Biochemist: The target is a bacterial AMP-binding enzyme C-terminal domain-containing protein.

Target sequence: MFDADGQLIFVDRKKDMIKSGGENVPSVKVEGVILNDSRIANCAVVGLPHPLWSEAVTAFVTPKPGETVTAEEVIAHCRKSLGNYEVPKAVVILEQFPSTATGKIQKNVLRQMYAEYFADHSVHG

Starting minibinder: GLSLRGGYLRLPVRFSARGVEIPLHFAFDLAGLDREERRRERDRPVRIITNAFRIFVRHVREENGDDDDVAEEIRRNRREWRRAVRELREALR

Predicted structure:
Amino acid sequence: MFDADGQLIFVDRKKDMIKSGGENVPSVKVEGVILNDSRIANCAVVGLPHPLWSEAVTAFVTPKPGETVTAEEVIAHCRKSLGNYEVPKAVVILEQFPSTATGKIQKNVLRQMYAEYFADHSVHG
Amino acid sequence: GLSLRGGYLRLPVRFSARGVEIPLHFAFDLAGLDREERRRERDRPVRIITNAFRIFVRHVREENGDDDDVAEEIRRNRREWRRAVRELREALR
Repeated sequence: MFDADGQLIFVDRKKDMIKSGGENVPSVKVEGVILNDSRIANCAVVGLPHPLWSEAVTAFVTPKPGETVTAEEVIAHCRKSLGNYEVPKAVVILEQFPSTATGKIQKNVLRQMYAEYFADHSVHG
Repeated sequence: GLSLRGGYLRLPVRFSARGVEIPLHFAFDLAGLDREERRRERDRPVRIITNAFRIFVRHVREENGDDDDVAEEIRRNRREWRRAVRELREALR
């Protein structure tokens, strides 16, 4: 999968299913809805560990050059087309995806960087 | 660097060497945040930045080895990591 700038996005098809709150969410379904917004250059949807949901649907989004996109706008857009359990619990706007020397983007890098995004540090005193 | 405009805090962070690029950009609207919300907004970005730096070092070494030039580039990026953590903790204390 490539974006408009030719940047390669790898999707592990065998493991690209997010299990959130006991529901199966295909990441490509959410990615497809997000990419319907013409301001968005690329996105990657992953499941991140979450104390309540086991995994939370999380979207990483890059806007096209010159465009401005907020996390709230992406979530609102998703609510129009996705069921409640499929809507991202968080959207992270990036100027660009992390890349290695080969220029490849890997969802595993994003999962590792953001593994503790939903760490439960606010639930109990 | 860290900037503040109208109660809005922005912190761009970038780890970069040898074709490995990890850009991060944190933005916080500080208006109306209570103490717990400020702590949460401080703690999460620190964990993300720290994980990102660890991943950056791993990939740079895997792709380039660990000679003196690579080590110097890693040290430069470690200083960026330390600066970013310090600035976040100070701004959101």

Every structure and outcome here comes from computed predictions, not measurements.

The binder's loop residue Arg18 grazes target Ala101. Does Arg18→Gly weaken or strengthen the grip?

Structural biologist: It greatly weakens the predicted grip, leaving no reliable binding pose. Glycine may make the loop too flexible.

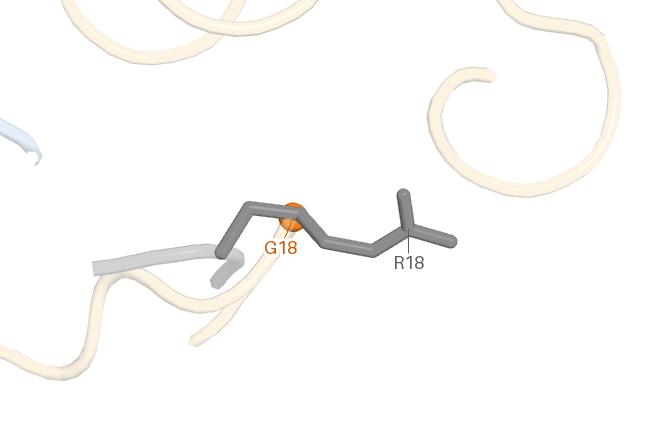
Arg18→Gly overlaid on the earlier pose, with old side chains gray, new ones orange and target residues, wherever drawn, blue. These views use one predicted model apiece and draw its polar contacts as dashes; only those that persist from model to model count as bonds in the text.

Biochemist: Ile22, on the binder's third strand, rests against target Met113. Is Ile22→Val worth keeping?

Structural biologist: No, predicted binding declines sharply. The binder's placement becomes uncertain, perhaps because the shorter valine cannot reach that hydrophobic partner.

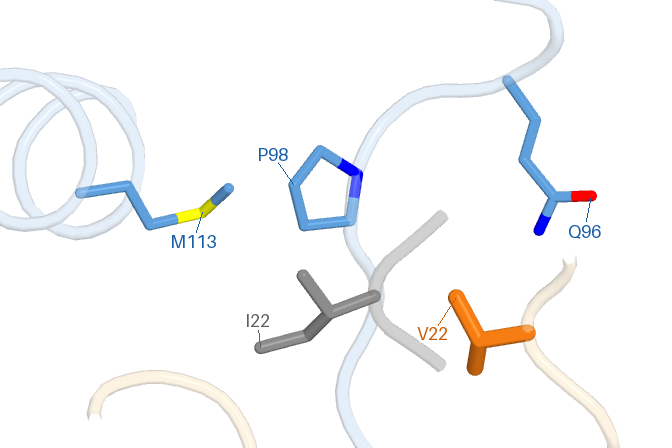
Ile22→Val overlaid on the earlier pose, with target Gln96, Pro98 and Met113.

Biochemist: Arg40, in the binder's first helix, brushes target His121. Does Arg40→Ser undermine the working design?

Structural biologist: Yes, severely, in the prediction. No clear pose emerges, which so light a contact doesn't explain.

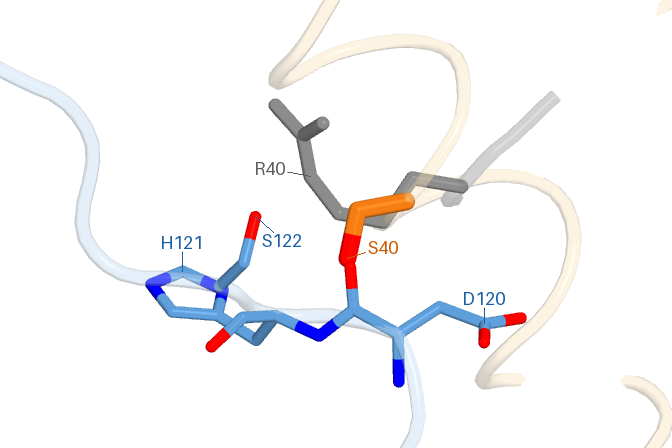
Arg40→Ser, with target Asp120, His121 and Ser122.

Biochemist: In that helix, Ala52 lies against target Met113, and Glu63 hydrogen-bonds to target Ala101's backbone. How would Ala52→Arg with Glu63→Asp change the interaction?

Structural biologist: They are expected to weaken it greatly, with no dependable pose. Arginine may crowd Met113, or aspartate may fall short of Ala101; the effects can't be separated.

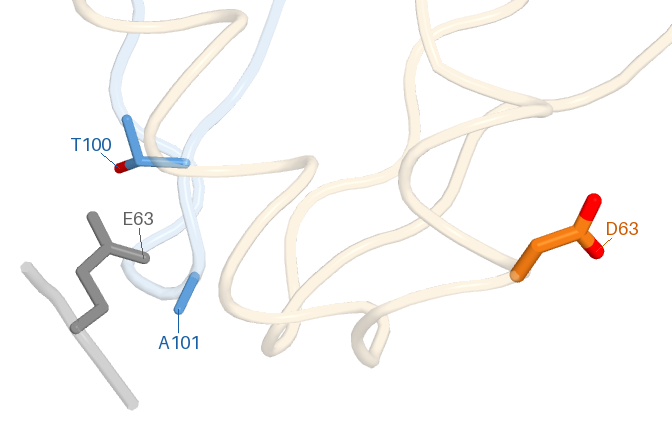
Glu63→Asp overlaid on the earlier pose, with target Thr100 and Ala101.

Biochemist: Back at binder Arg18, beside target Ala101, does Arg18→Gln loosen or tighten the hold?

Structural biologist: It loosens the modelled hold drastically, and the pose is unresolved. Glycine's flexibility therefore can't be the whole story here.

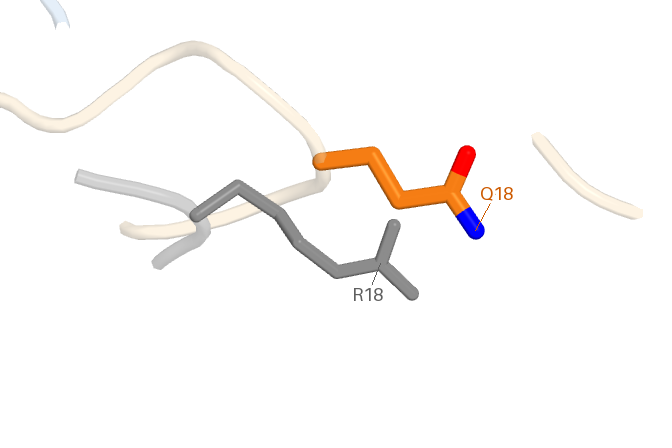
The binder's Arg18→Gln swap.

Biochemist: Would Arg18→Trp, at that same light contact, be worth adopting?

Structural biologist: No, predicted binding declines, though less steeply, again without a trustworthy pose. All three replacements remove a positive charge, which may matter, but the contacts don't show why.

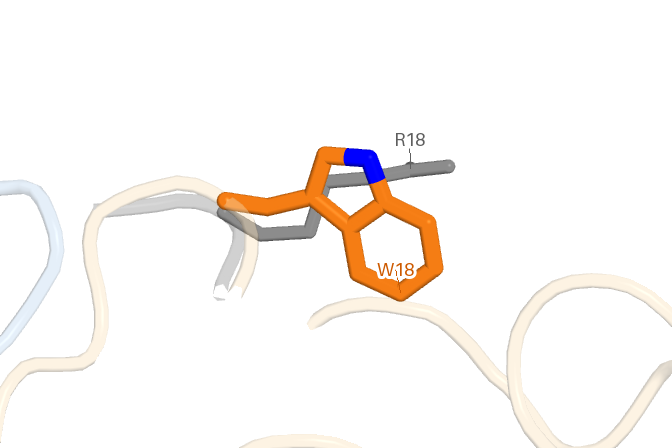
The binder's Arg18→Trp swap.

Biochemist: In the binder's first helix, Glu36 has no regular partner, while Ile48 nestles against target Tyr114 and Tyr117. Does Glu36→Met with Ile48→Met undercut the working design?

Structural biologist: Yes, heavily: the variant has no convincing predicted pose. Flexible methionine may fit the tyrosines less well than branched isoleucine, though either swap could be responsible.

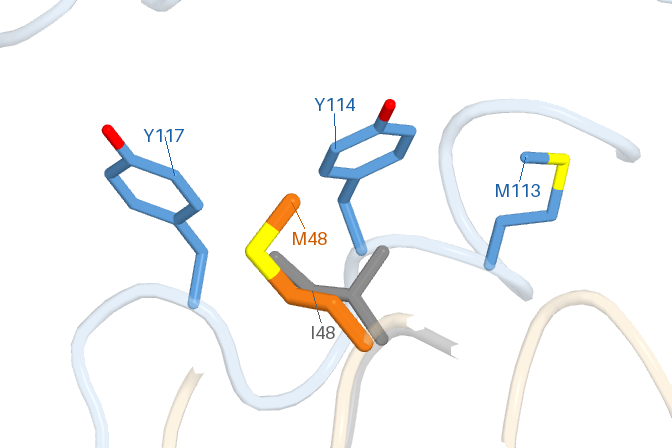
Ile48→Met overlaid on the earlier pose, with target Met113, Tyr114 and Tyr117.

Biochemist: Thr50, in the same helix, makes no lasting target contact. How would Thr50→Arg affect the interaction?

Structural biologist: It would strengthen it, the prediction says. Arg50 forms a salt bridge with target Glu116, its long, positive side chain apparently reaching a charge that threonine cannot. This variant becomes the working design.

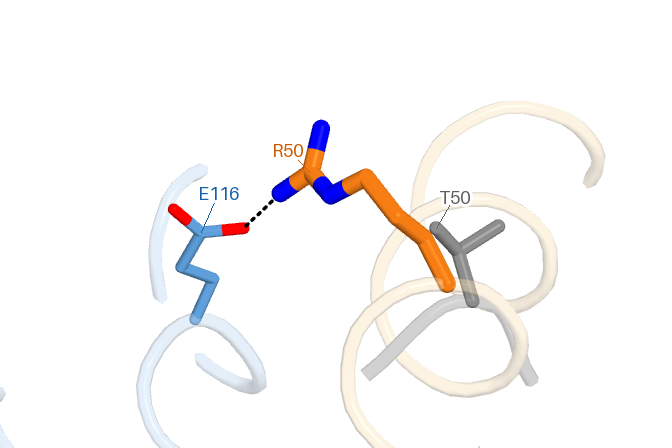
Thr50→Arg, with target Glu116.

Biochemist: Binder Arg40 now leans on target Asp120. Does Arg40→Asn weaken or strengthen the grip?

Structural biologist: Neither; the computed grip is essentially unchanged, so Arg40 stays. Asparagine only skims Asp120, suggesting close contact there is dispensable. Why serine fares so differently in the starting design is unclear.

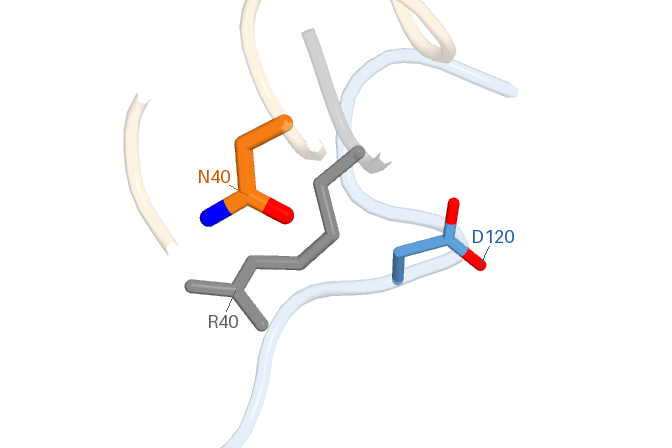
Arg40→Asn, with target Asp120.

Biochemist: Arg44, in the binder's first helix, lies against target Tyr117 and hydrogen-bonds to its backbone. Is Arg44→Tyr worth keeping?

Structural biologist: No, predicted binding falls steeply, with no settled pose. A rigid ring probably can't reproduce arginine's combination of flexible reach and hydrogen bonding.

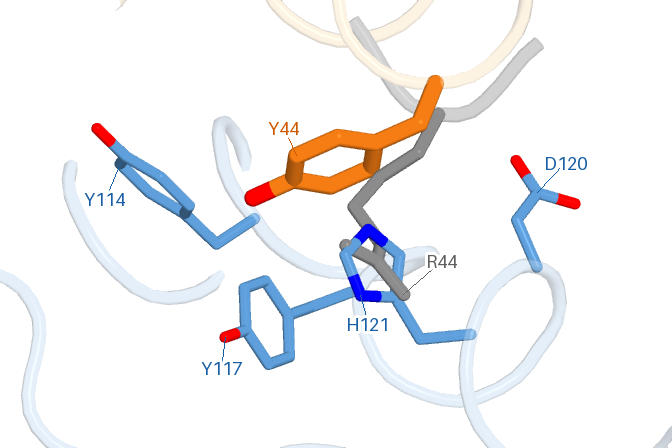
Arg44→Tyr, with target Tyr114, Tyr117, Asp120 and His121.

Biochemist: Neither Ala27, on the binder's third strand, nor Asp67, in a loop, steadily touches the target. Does Ala27→Thr with Asp67→Ser undermine the working design?

Structural biologist: No, the pair builds on it, improving predicted binding, and both carry forward. Neither gains a steady partner, so contacts don't explain this. Threonine's liking for strands might help, but neither swap can be credited alone.

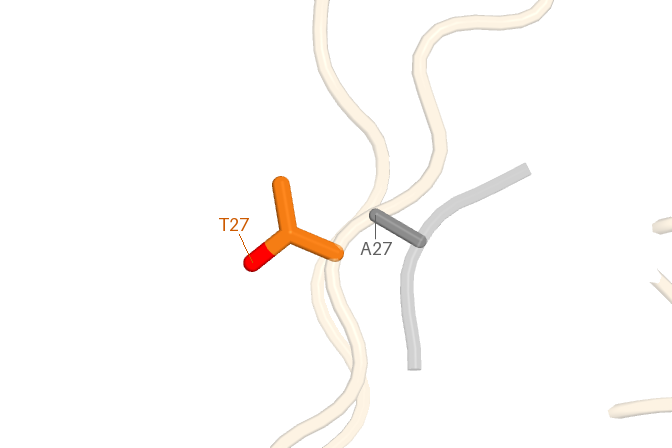
The binder's Ala27→Thr swap.

Biochemist: Glu21, on that strand, shares a backbone-to-backbone hydrogen bond with target Ser99. How would Glu21→Asn change the interaction?

Structural biologist: It likely wouldn't, by the prediction. The bond persists, presumably because it doesn't involve the side chain. Glu21 stays.

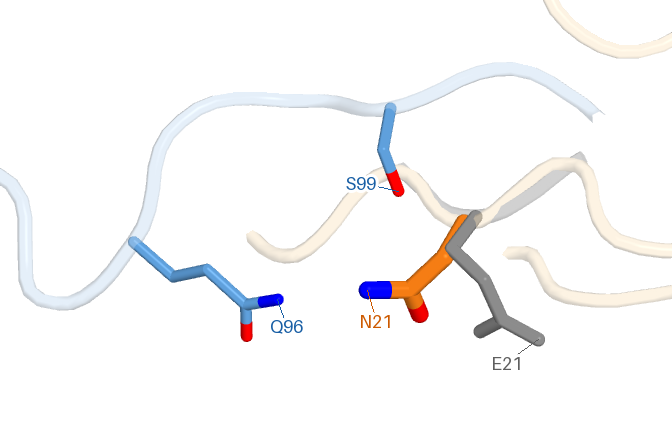
Glu21→Asn, with target Gln96 and Ser99.

Biochemist: Binder Ile22 and Asn51 both press on target Met113, and Asn51 also hydrogen-bonds to its backbone. Does Ile22→His with Asn51→Tyr loosen or tighten the hold?

Structural biologist: The predicted hold is far looser, and the binder can't be placed reliably. Polar histidine or bulky tyrosine, or both, may spoil the fit around Met113.

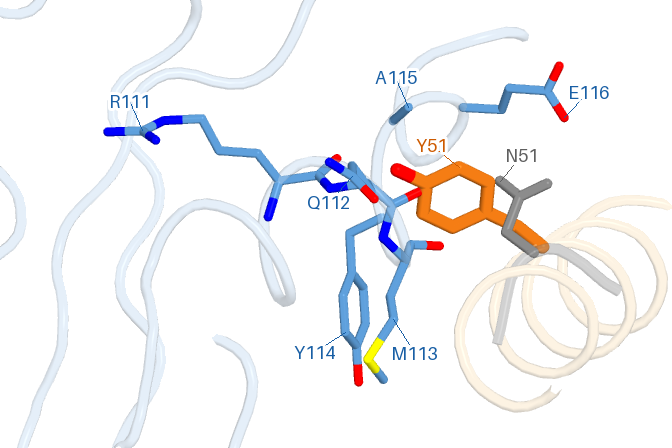
Asn51→Tyr overlaid on the earlier pose, with target Arg111 through Glu116.

Biochemist: Asp69, in the binder's second helix, has no consistent target contact. Would Asp69→Glu be worth adopting?

Structural biologist: Not especially; predicted binding barely changes, and Asp69 stays. Glutamate keeps the charge and likewise finds no partner. Elsewhere, binder Glu63 regains its hydrogen bond to target Ala101's backbone, without evident benefit.

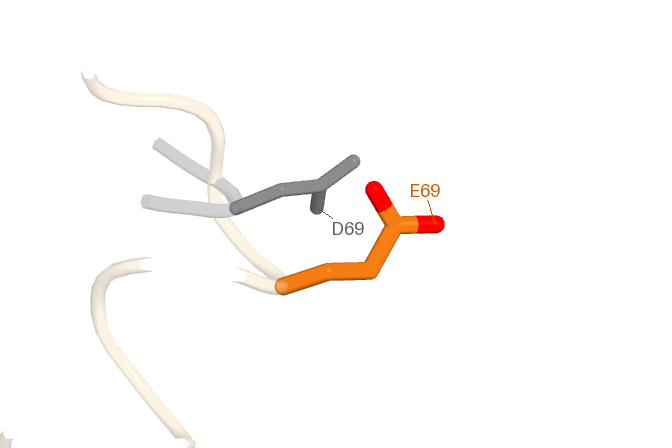
The binder's Asp69→Glu swap.

Biochemist: Ile55, in the binder's first helix, sits against target Gln112 and Met113. Does Ile55→Val undercut the working design?

Structural biologist: No, it improves predicted binding and is kept. Valine touches the same residues, so the reason isn't obvious; the smaller hydrophobic side chain may simply fit more comfortably.

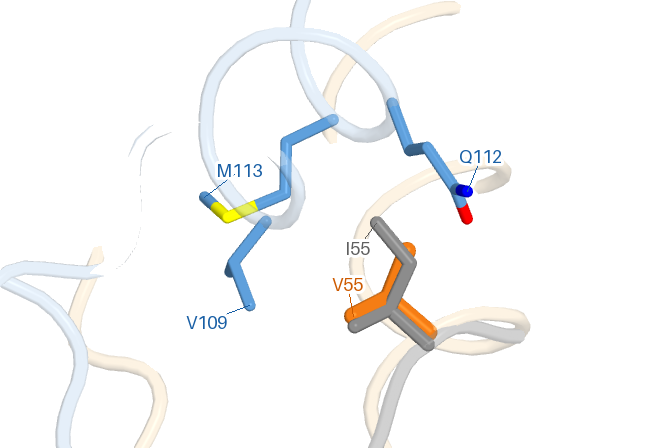
Ile55→Val, with target Val109, Gln112 and Met113.

Biochemist: His25, on the binder's third strand, rests on target Glu95 and hydrogen-bonds to it. How would His25→Leu affect the interaction?

Structural biologist: Little change is predicted, so His25 stays. Leucine loses the hydrogen bond but still touches Glu95, while binder Pro23 gains contact with target Phe97. The bond may be worth little, or the new packing may offset its loss.

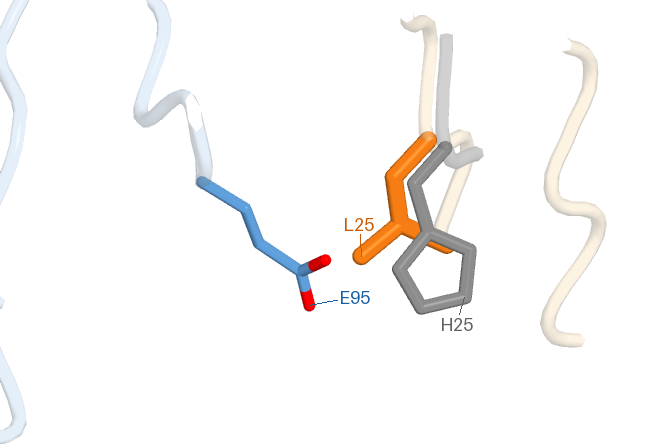
His25→Leu, with target Glu95.

Biochemist: Binder Glu21 still pairs with target Ser99 through the backbone. With Val55 in place, does Glu21→Asn weaken or strengthen the grip?

Structural biologist: Neither; the modelled grip is about the same, and Glu21 remains. The backbone bond again seems indifferent to the swap, and binder Pro23 picks up contact with target Pro98.

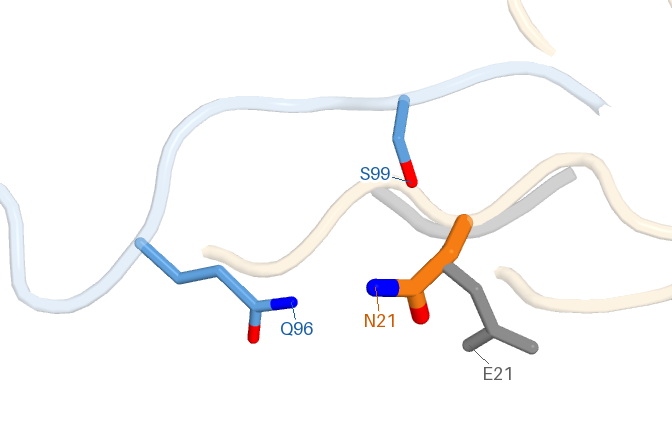
Glu21→Asn, with target Gln96 and Ser99.

Biochemist: Which design comes out best overall?

Structural biologist: The one carrying Ala27→Thr, Thr50→Arg, Ile55→Val and Asp67→Ser. It is predicted to bind far better than the start, with a confidently modelled interface.

Its sequence: GLSLRGGYLRLPVRFSARGVEIPLHFTFDLAGLDREERRRERDRPVRIIRNAFRVFVRHVREENGDSDDVAEEIRRNRREWRRAVRELREALR

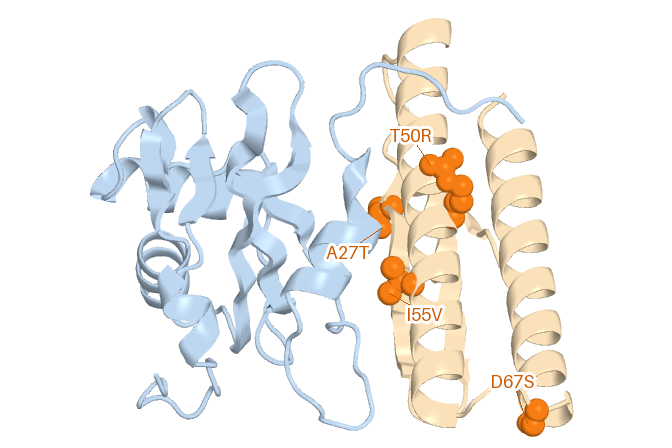
The whole final complex, with the target pale blue, the binder pale orange and side chains that differ from the start as orange spheres.

Biochemist: What does this target want from a binder?

Structural biologist: The predictions favor compact, mostly hydrophobic side chains around target Met113, supplied by binder Ile22, Asn51, Ala52 and Val55, with Ile48 against target Tyr114 and Tyr117. Size preferences are local: trimming isoleucine to valine helps at binder position 55 but is very costly at 22.

Around that patch, they favor long hydrogen-bond donors. Binder Arg44 and Arg47 reach the backbones of target Tyr117 and Glu116, binder Arg14 and Arg58 bond to target Gln96 and Gln112, and binder Arg50 pairs with Glu116's negative charge. Binder position 21 meets target Ser99 through its backbone and tolerates asparagine, while position 25 accepts histidine or leucine.

The predictions argue against tyrosine at binder position 44, serine at 40, and replacing Arg18, however marginal it looks. Bulkier residues around target Met113 and methionine at binder position 48 also look risky, though that evidence comes only from paired swaps.